# Substitutions at the interface of a minibinder and a pyridoxamine 5'-phosphate oxidase N-terminal domain-containing protein

The surface that the binder covers consists mainly of loops, with shorter stretches of strand and helix, and mixes charged side chains with nonpolar ones. It belongs to a pyridoxamine 5'-phosphate oxidase N-terminal domain-containing protein, here the target of a helical minibinder of 91 residues. All structures and outcomes are computed predictions, untested by experiment.

Target sequence: MAKWEQFSAEAPELAEAVKARFTATKHHVMATLRADGSPRVSGTEVDFFGPDLIMGSMWQARKALDLRRDGRVAIHANPGDGTMAGGDGKISGVAVEVVDKEELAAFVDDRHPPEPFHLFRIDLREAVLTSVDHERNLMIVELWRPGRPVQRTERT

Starting binder sequence: LKPPDEYDSAEEAFRAVAEAAVDVAKEEGLSDDELEKEFQRKAGQFMLEVEAALAAGGTGKFLNPEELELFREMLDDDWTIEAYLRDLFNR

Here is the predicted structure of the unmutated complex.
Amino acid sequence: MAKWEQFSAEAPELAEAVKARFTATKHHVMATLRADGSPRVSGTEVDFFGPDLIMGSMWQARKALDLRRDGRVAIHANPGDGTMAGGDGKISGVAVEVVDKEELAAFVDDRHPPEPFHLFRIDLREAVLTSVDHERNLMIVELWRPGRPVQRTERT
Amino acid sequence: LKPPDEYDSAEEAFRAVAEAAVDVAKEEGLSDDELEKEFQRKAGQFMLEVEAALAAGGTGKFLNPEELELFREMLDDDWTIEAYLRDLFNR
């Protein structure tokens, strides 16, 4: 599992920038897969808990049932008002549900709703930040994948 | 809250759960975050009751696949839920 801690260790500046996008607002847009493979989008919250990026869901919500069936997920940080302050961040990976009650208890303290609920850890496969360098008038795309150096592309 | 088989629609059931959470929040002076957690608790418990009713062979206007799917969609979007709870609290 490629946890957020691995991303932070391998690409500390990019991880900080992407984390800033996911903490600048409370709600983000998540894409999951329906049973027929077609996409679904939903509003979601994420949280950084220990080494993990996690996501919770109300019991039996459609997004949670999608992820139980097929954990492939993408989350786009809230784009805000379109000013692109701090860039435009997103991640993709595989959501892995936490089902063991003792393991759930380790996360719960003041972050979990009362039972029942769904909780997922994100196994990261890709993170992207798209930004603008205003001084040079360039668009910058930064891509991270586990165990690989950050790929940086600049465009006019 | 009524038993799940006594609701006529997903909308009626969702509103009932939200109103029950708002009533607690007003009685106990809950913050916005505490109201959201209270709704999550009541909605989760309600869905356990739905599961139990279906396992027992229960039926009803709300207890059918189409209405239950709509109810699950109403649980899906965290933004909408928070906005709905705030509006209901401020009535």

Each design makes one substitution in the binder and is compared with the running best, initially the starting sequence.

## 1. T80Q

Binder T80, in helix 4, has no persistent contact with the target. Its replacement by glutamine is superior by the score and becomes the running best. Q80 has no lasting partner either, so direct contacts do not explain the gain. The effect may be indirect, since binder K37 and Q40 now meet target P114, and binder L48 meets target W59.

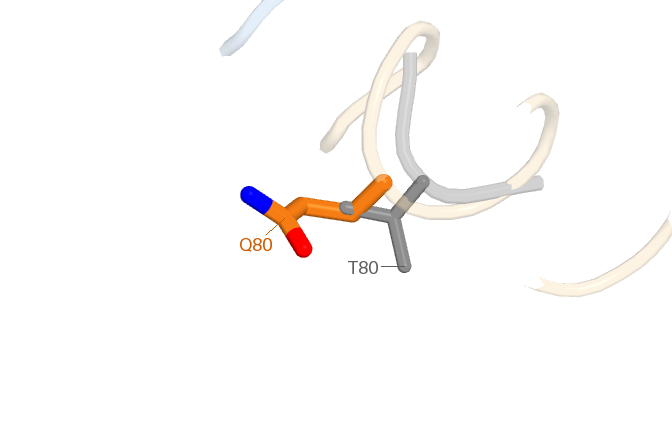
T80Q, with the old side chain gray and the new one orange; target residues, blue in close-ups, are too distant to appear here. Only one of the repeated predictions is pictured each time, with dashes for its possible hydrogen bonds; the discussion ignores those that don't recur across predictions.

## 2. L75F

In helix 3, binder L75 rests against target M58 and A61. Phenylalanine here is predicted to destabilize the complex and is not kept. The ring has the same partners, but the recently gained contacts with target P114 and W59 disappear, suggesting that its bulk shifts the binder.

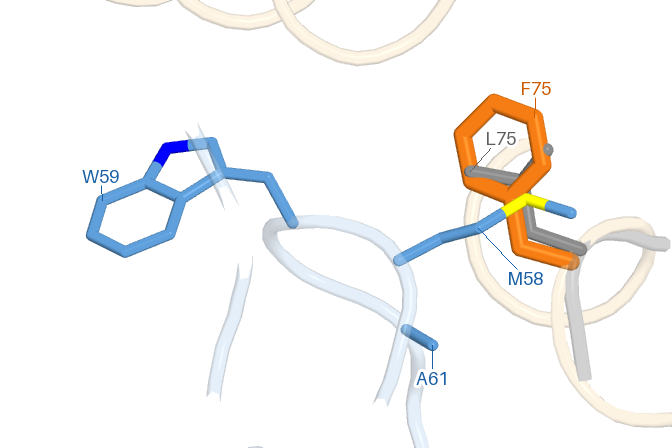
L75F beside target M58, W59 and A61.

## 3. D77H

Binder D77, in the loop between helices 3 and 4, only grazes target G43. The histidine design is inferior by the score, so aspartate stays. H77 finds no regular partner, and binder D76 loses a backbone hydrogen bond to target K63. Aspartate may help shape the turn that positions its neighbours.

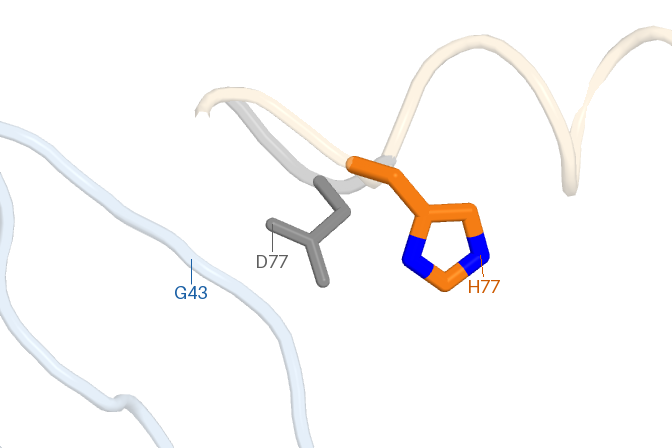
D77H near target G43.

## 4. E36D

Binder E36, in helix 2, forms a salt bridge with target K26 but lies near the negative charge of target E45. Shortening it to aspartate is predicted to be tolerated, without clear benefit, and the running best is unchanged. D36 keeps the bridge and avoids E45, while binder E82 approaches both target residues. The electrostatic changes may roughly cancel.

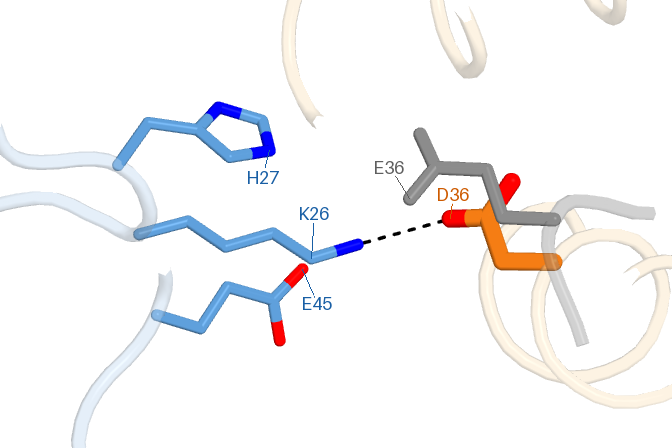
E36D with target K26, H27 and E45.

## 5. D78I

In helix 4, binder D78 touches target H27 and G43, sits near target E45 and forms a salt bridge with target K63. Isoleucine is predicted to be severely damaging and is discarded. It preserves the H27 and G43 contacts but cannot pair with K63. That bridge probably matters more than any repulsion from E45.

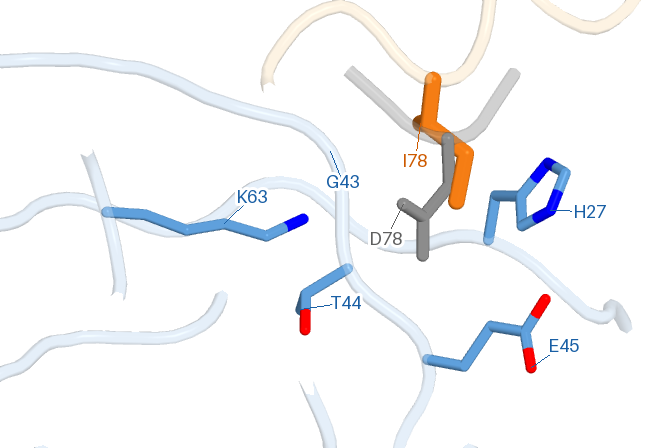
D78I among target H27, G43, T44, E45 and K63.

## 6. D77A

This substitution trims binder D77, the loop residue that brushes target G43, to alanine. It is predicted to destabilize the complex and is not retained. A77 makes no sustained contact, and the binder loses contacts with target P114 and W59. Since both a larger and a smaller replacement fare worse, the carboxylate seems more important than size.

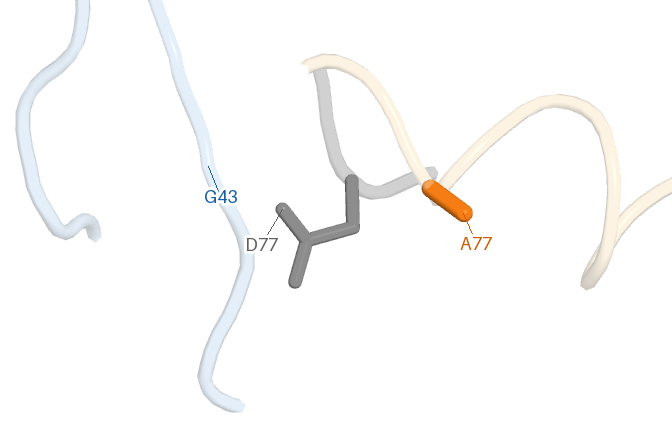
D77A near target G43.

## 7. K37Y

Binder K37, in helix 2, lies against target P114. Tyrosine is predicted to be advantageous, making T80Q/K37Y the running best. Y37 covers both target P113 and P114, plausibly because aromatic rings stack well against proline. Elsewhere, a few contacts are lost, but binder Q40 gains a hydrogen bond to the P114 backbone, and binder D77 touches target S42 and bonds to the backbone of target G43.

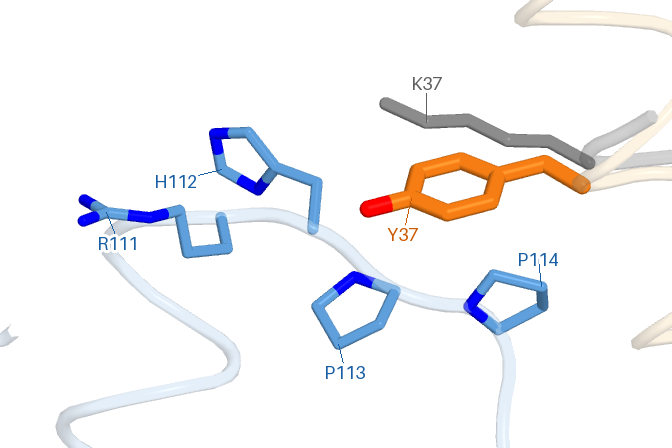
K37Y alongside target R111, H112, P113 and P114.

## 8. Q40Y

Binder Q40, in helix 2, contacts target M58 and P114 and hydrogen-bonds to the latter's backbone. The tyrosine design is far inferior by the score and is set aside. Y40 touches both residues but lacks the hydrogen bond. New bonds from elsewhere in the helix to the backbone of target H112 and E115 apparently cannot compensate.

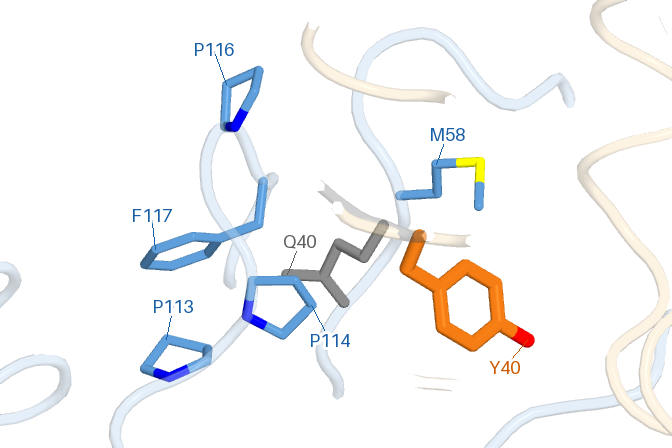
Q40Y with target M58, P113, P114, P116 and F117.

## 9. Q40F

Phenylalanine now replaces binder Q40, between target M58 and P114. This is predicted to destabilize the complex greatly, and glutamine remains. F40 meets target M58 and P113, but its side chain has no hydrogen-bond donor for the P114 backbone. Added nonpolar surface seems a poor exchange for that bond.

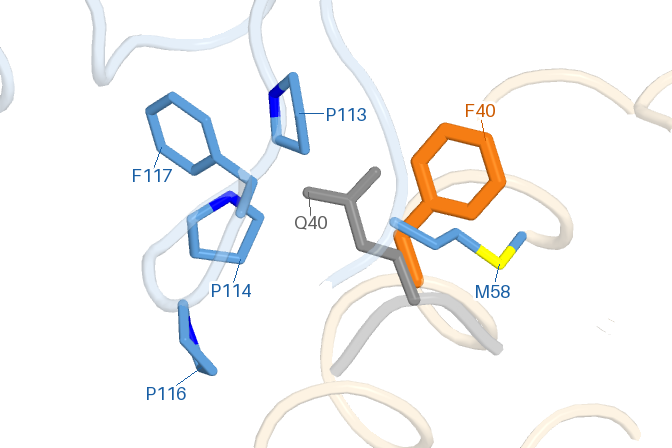
Q40F with target M58, P113, P114, P116 and F117.

## 10. Y37R

Binder Y37, which lies over target P113 and P114, is changed to arginine. The substitution is predicted to be highly damaging, so tyrosine is retained. R37 instead contacts target D110 and H112, bonding to the D110 backbone, while binder Q40 and D77 lose their hydrogen bonds to the target. The ring on the prolines may therefore help seat the wider interface.

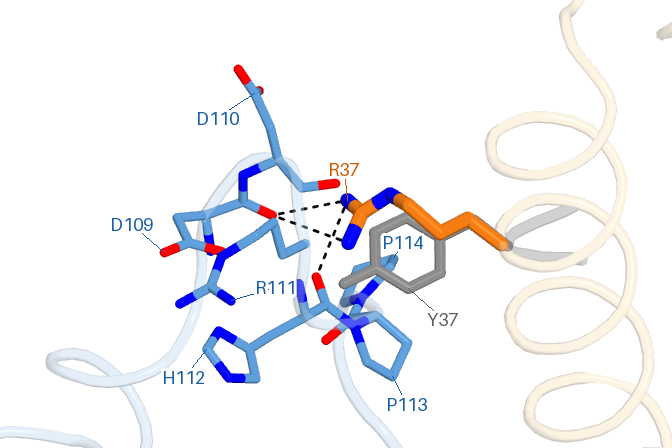
Y37R beside the target segment from D109 to P114.

## 11. W79Y

In helix 4, binder W79 leans on target H27 and N78. Tyrosine leaves the score essentially unchanged and is not adopted. Y79 keeps the H27 contact and gives up N78, which suggests that a smaller aromatic ring suffices.

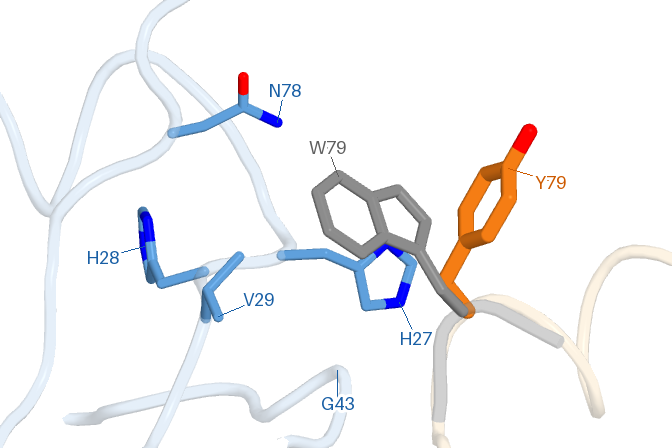
W79Y among target H27, H28, V29, G43 and N78.

## 12. Q40V

Valine puts a short, branched side chain in place of binder Q40, the partner of target M58 and P114. The design is far inferior by the score and is dropped. V40 reaches both residues without the hydrogen bond. Small and large replacements thus share a defect, pointing to loss of the amide more than to crowding.

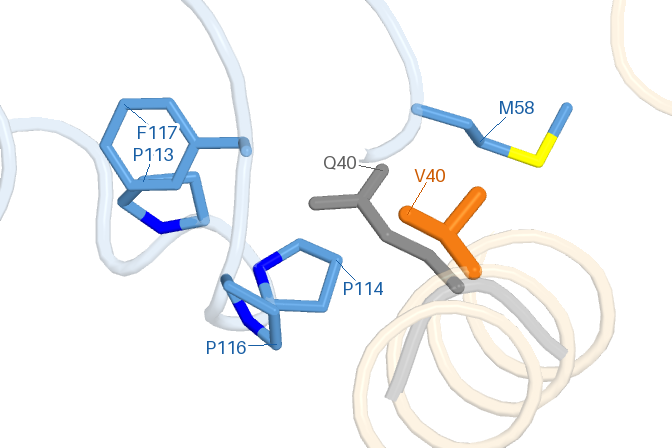
Q40V with target M58, P113, P114, P116 and F117.

## 13. L75W

In the running best, binder L75 of helix 3 touches target A61. Tryptophan is predicted to be strongly damaging, and leucine stays. W75 reaches target M58 as well, but binder Y37 leaves target P113 and binder Q40 loses its bond to target P114. As with phenylalanine, extra bulk appears to disturb the seating of helix 2.

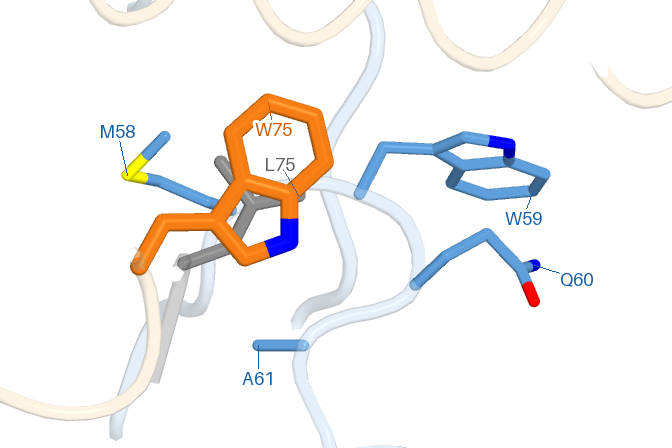
L75W beside target M58, W59, Q60 and A61.

## 14. R72Q

Binder R72, in helix 3, lies along target Q60 and R62. Glutamine is predicted to stabilize the complex and joins the running best. Q72 still contacts R62, hydrogen-bonds to the Q60 backbone, and forms a main-chain hydrogen bond with the R62 backbone. Binder L75 also regains target M58. A shorter, neutral side chain may permit a closer fit beside the target's positive charge.

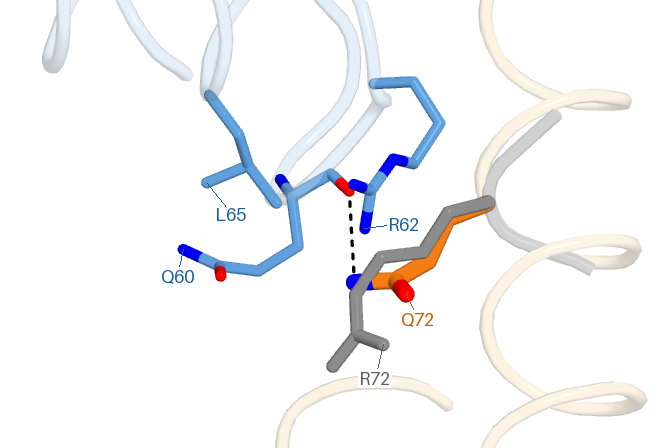
R72Q with target Q60, R62 and L65.

## 15. E73H

Binder E73, in helix 3, forms a salt bridge with target R40 and rests against target R62. The histidine design is inferior by the score and is not carried forward. H73 keeps the R62 contact but loses the bridge, a likely cost of removing an acid from this basic patch.

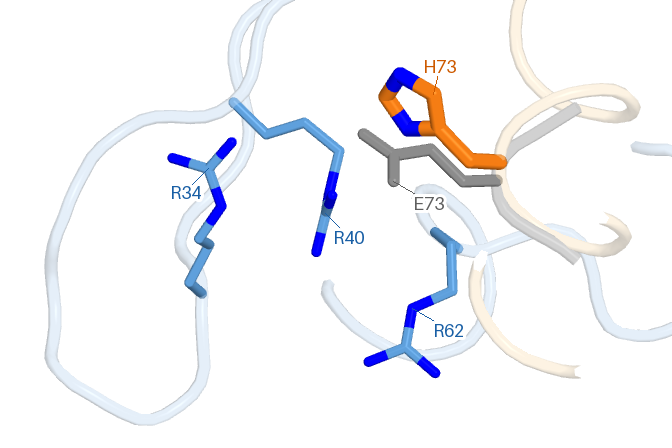
E73H near target R34, R40 and R62.

## What the predictions favor

The best design overall is K37Y/R72Q/T80Q. It is far superior to the start by the score, and its interface is predicted with confidence.

Final binder sequence: LKPPDEYDSAEEAFRAVAEAAVDVAKEEGLSDDELEYEFQRKAGQFMLEVEAALAAGGTGKFLNPEELELFQEMLDDDWQIEAYLRDLFNR

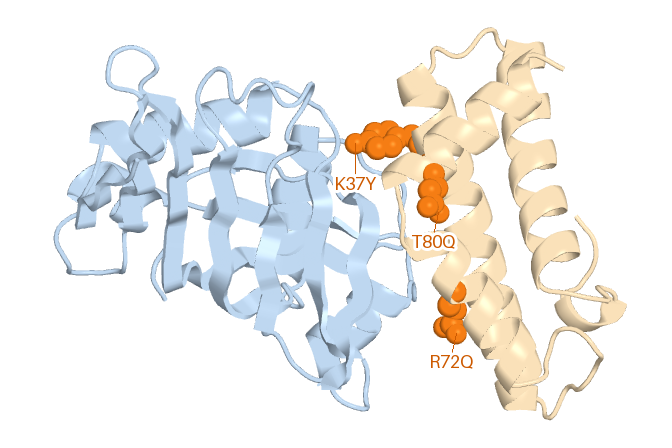
The final complex, with the target pale blue, the binder pale orange and the side chains that differ from the start as orange spheres.

Against the target's P113 and P114, the predictions favor tyrosine at binder position 37 and glutamine at 40, combining ring contact with a hydrogen bond to the backbone. Along the target stretch from M58 to R62, they favor neutral glutamine at binder position 72 and moderately sized leucine at 75. Acids at binder positions 73 and 78 complement target R40 and K63, and binder D76, never varied, engages the same patch. Binder D77 and Q80 are also preferred, perhaps for indirect reasons, while position 36 accepts either acid and 79 either tryptophan or tyrosine.

The changes to avoid in the binder, according to the predictions, are arginine at 37, aromatic or nonpolar replacements at 40, bulky rings at 75, and removal of the acids at 73, 77 and especially 78.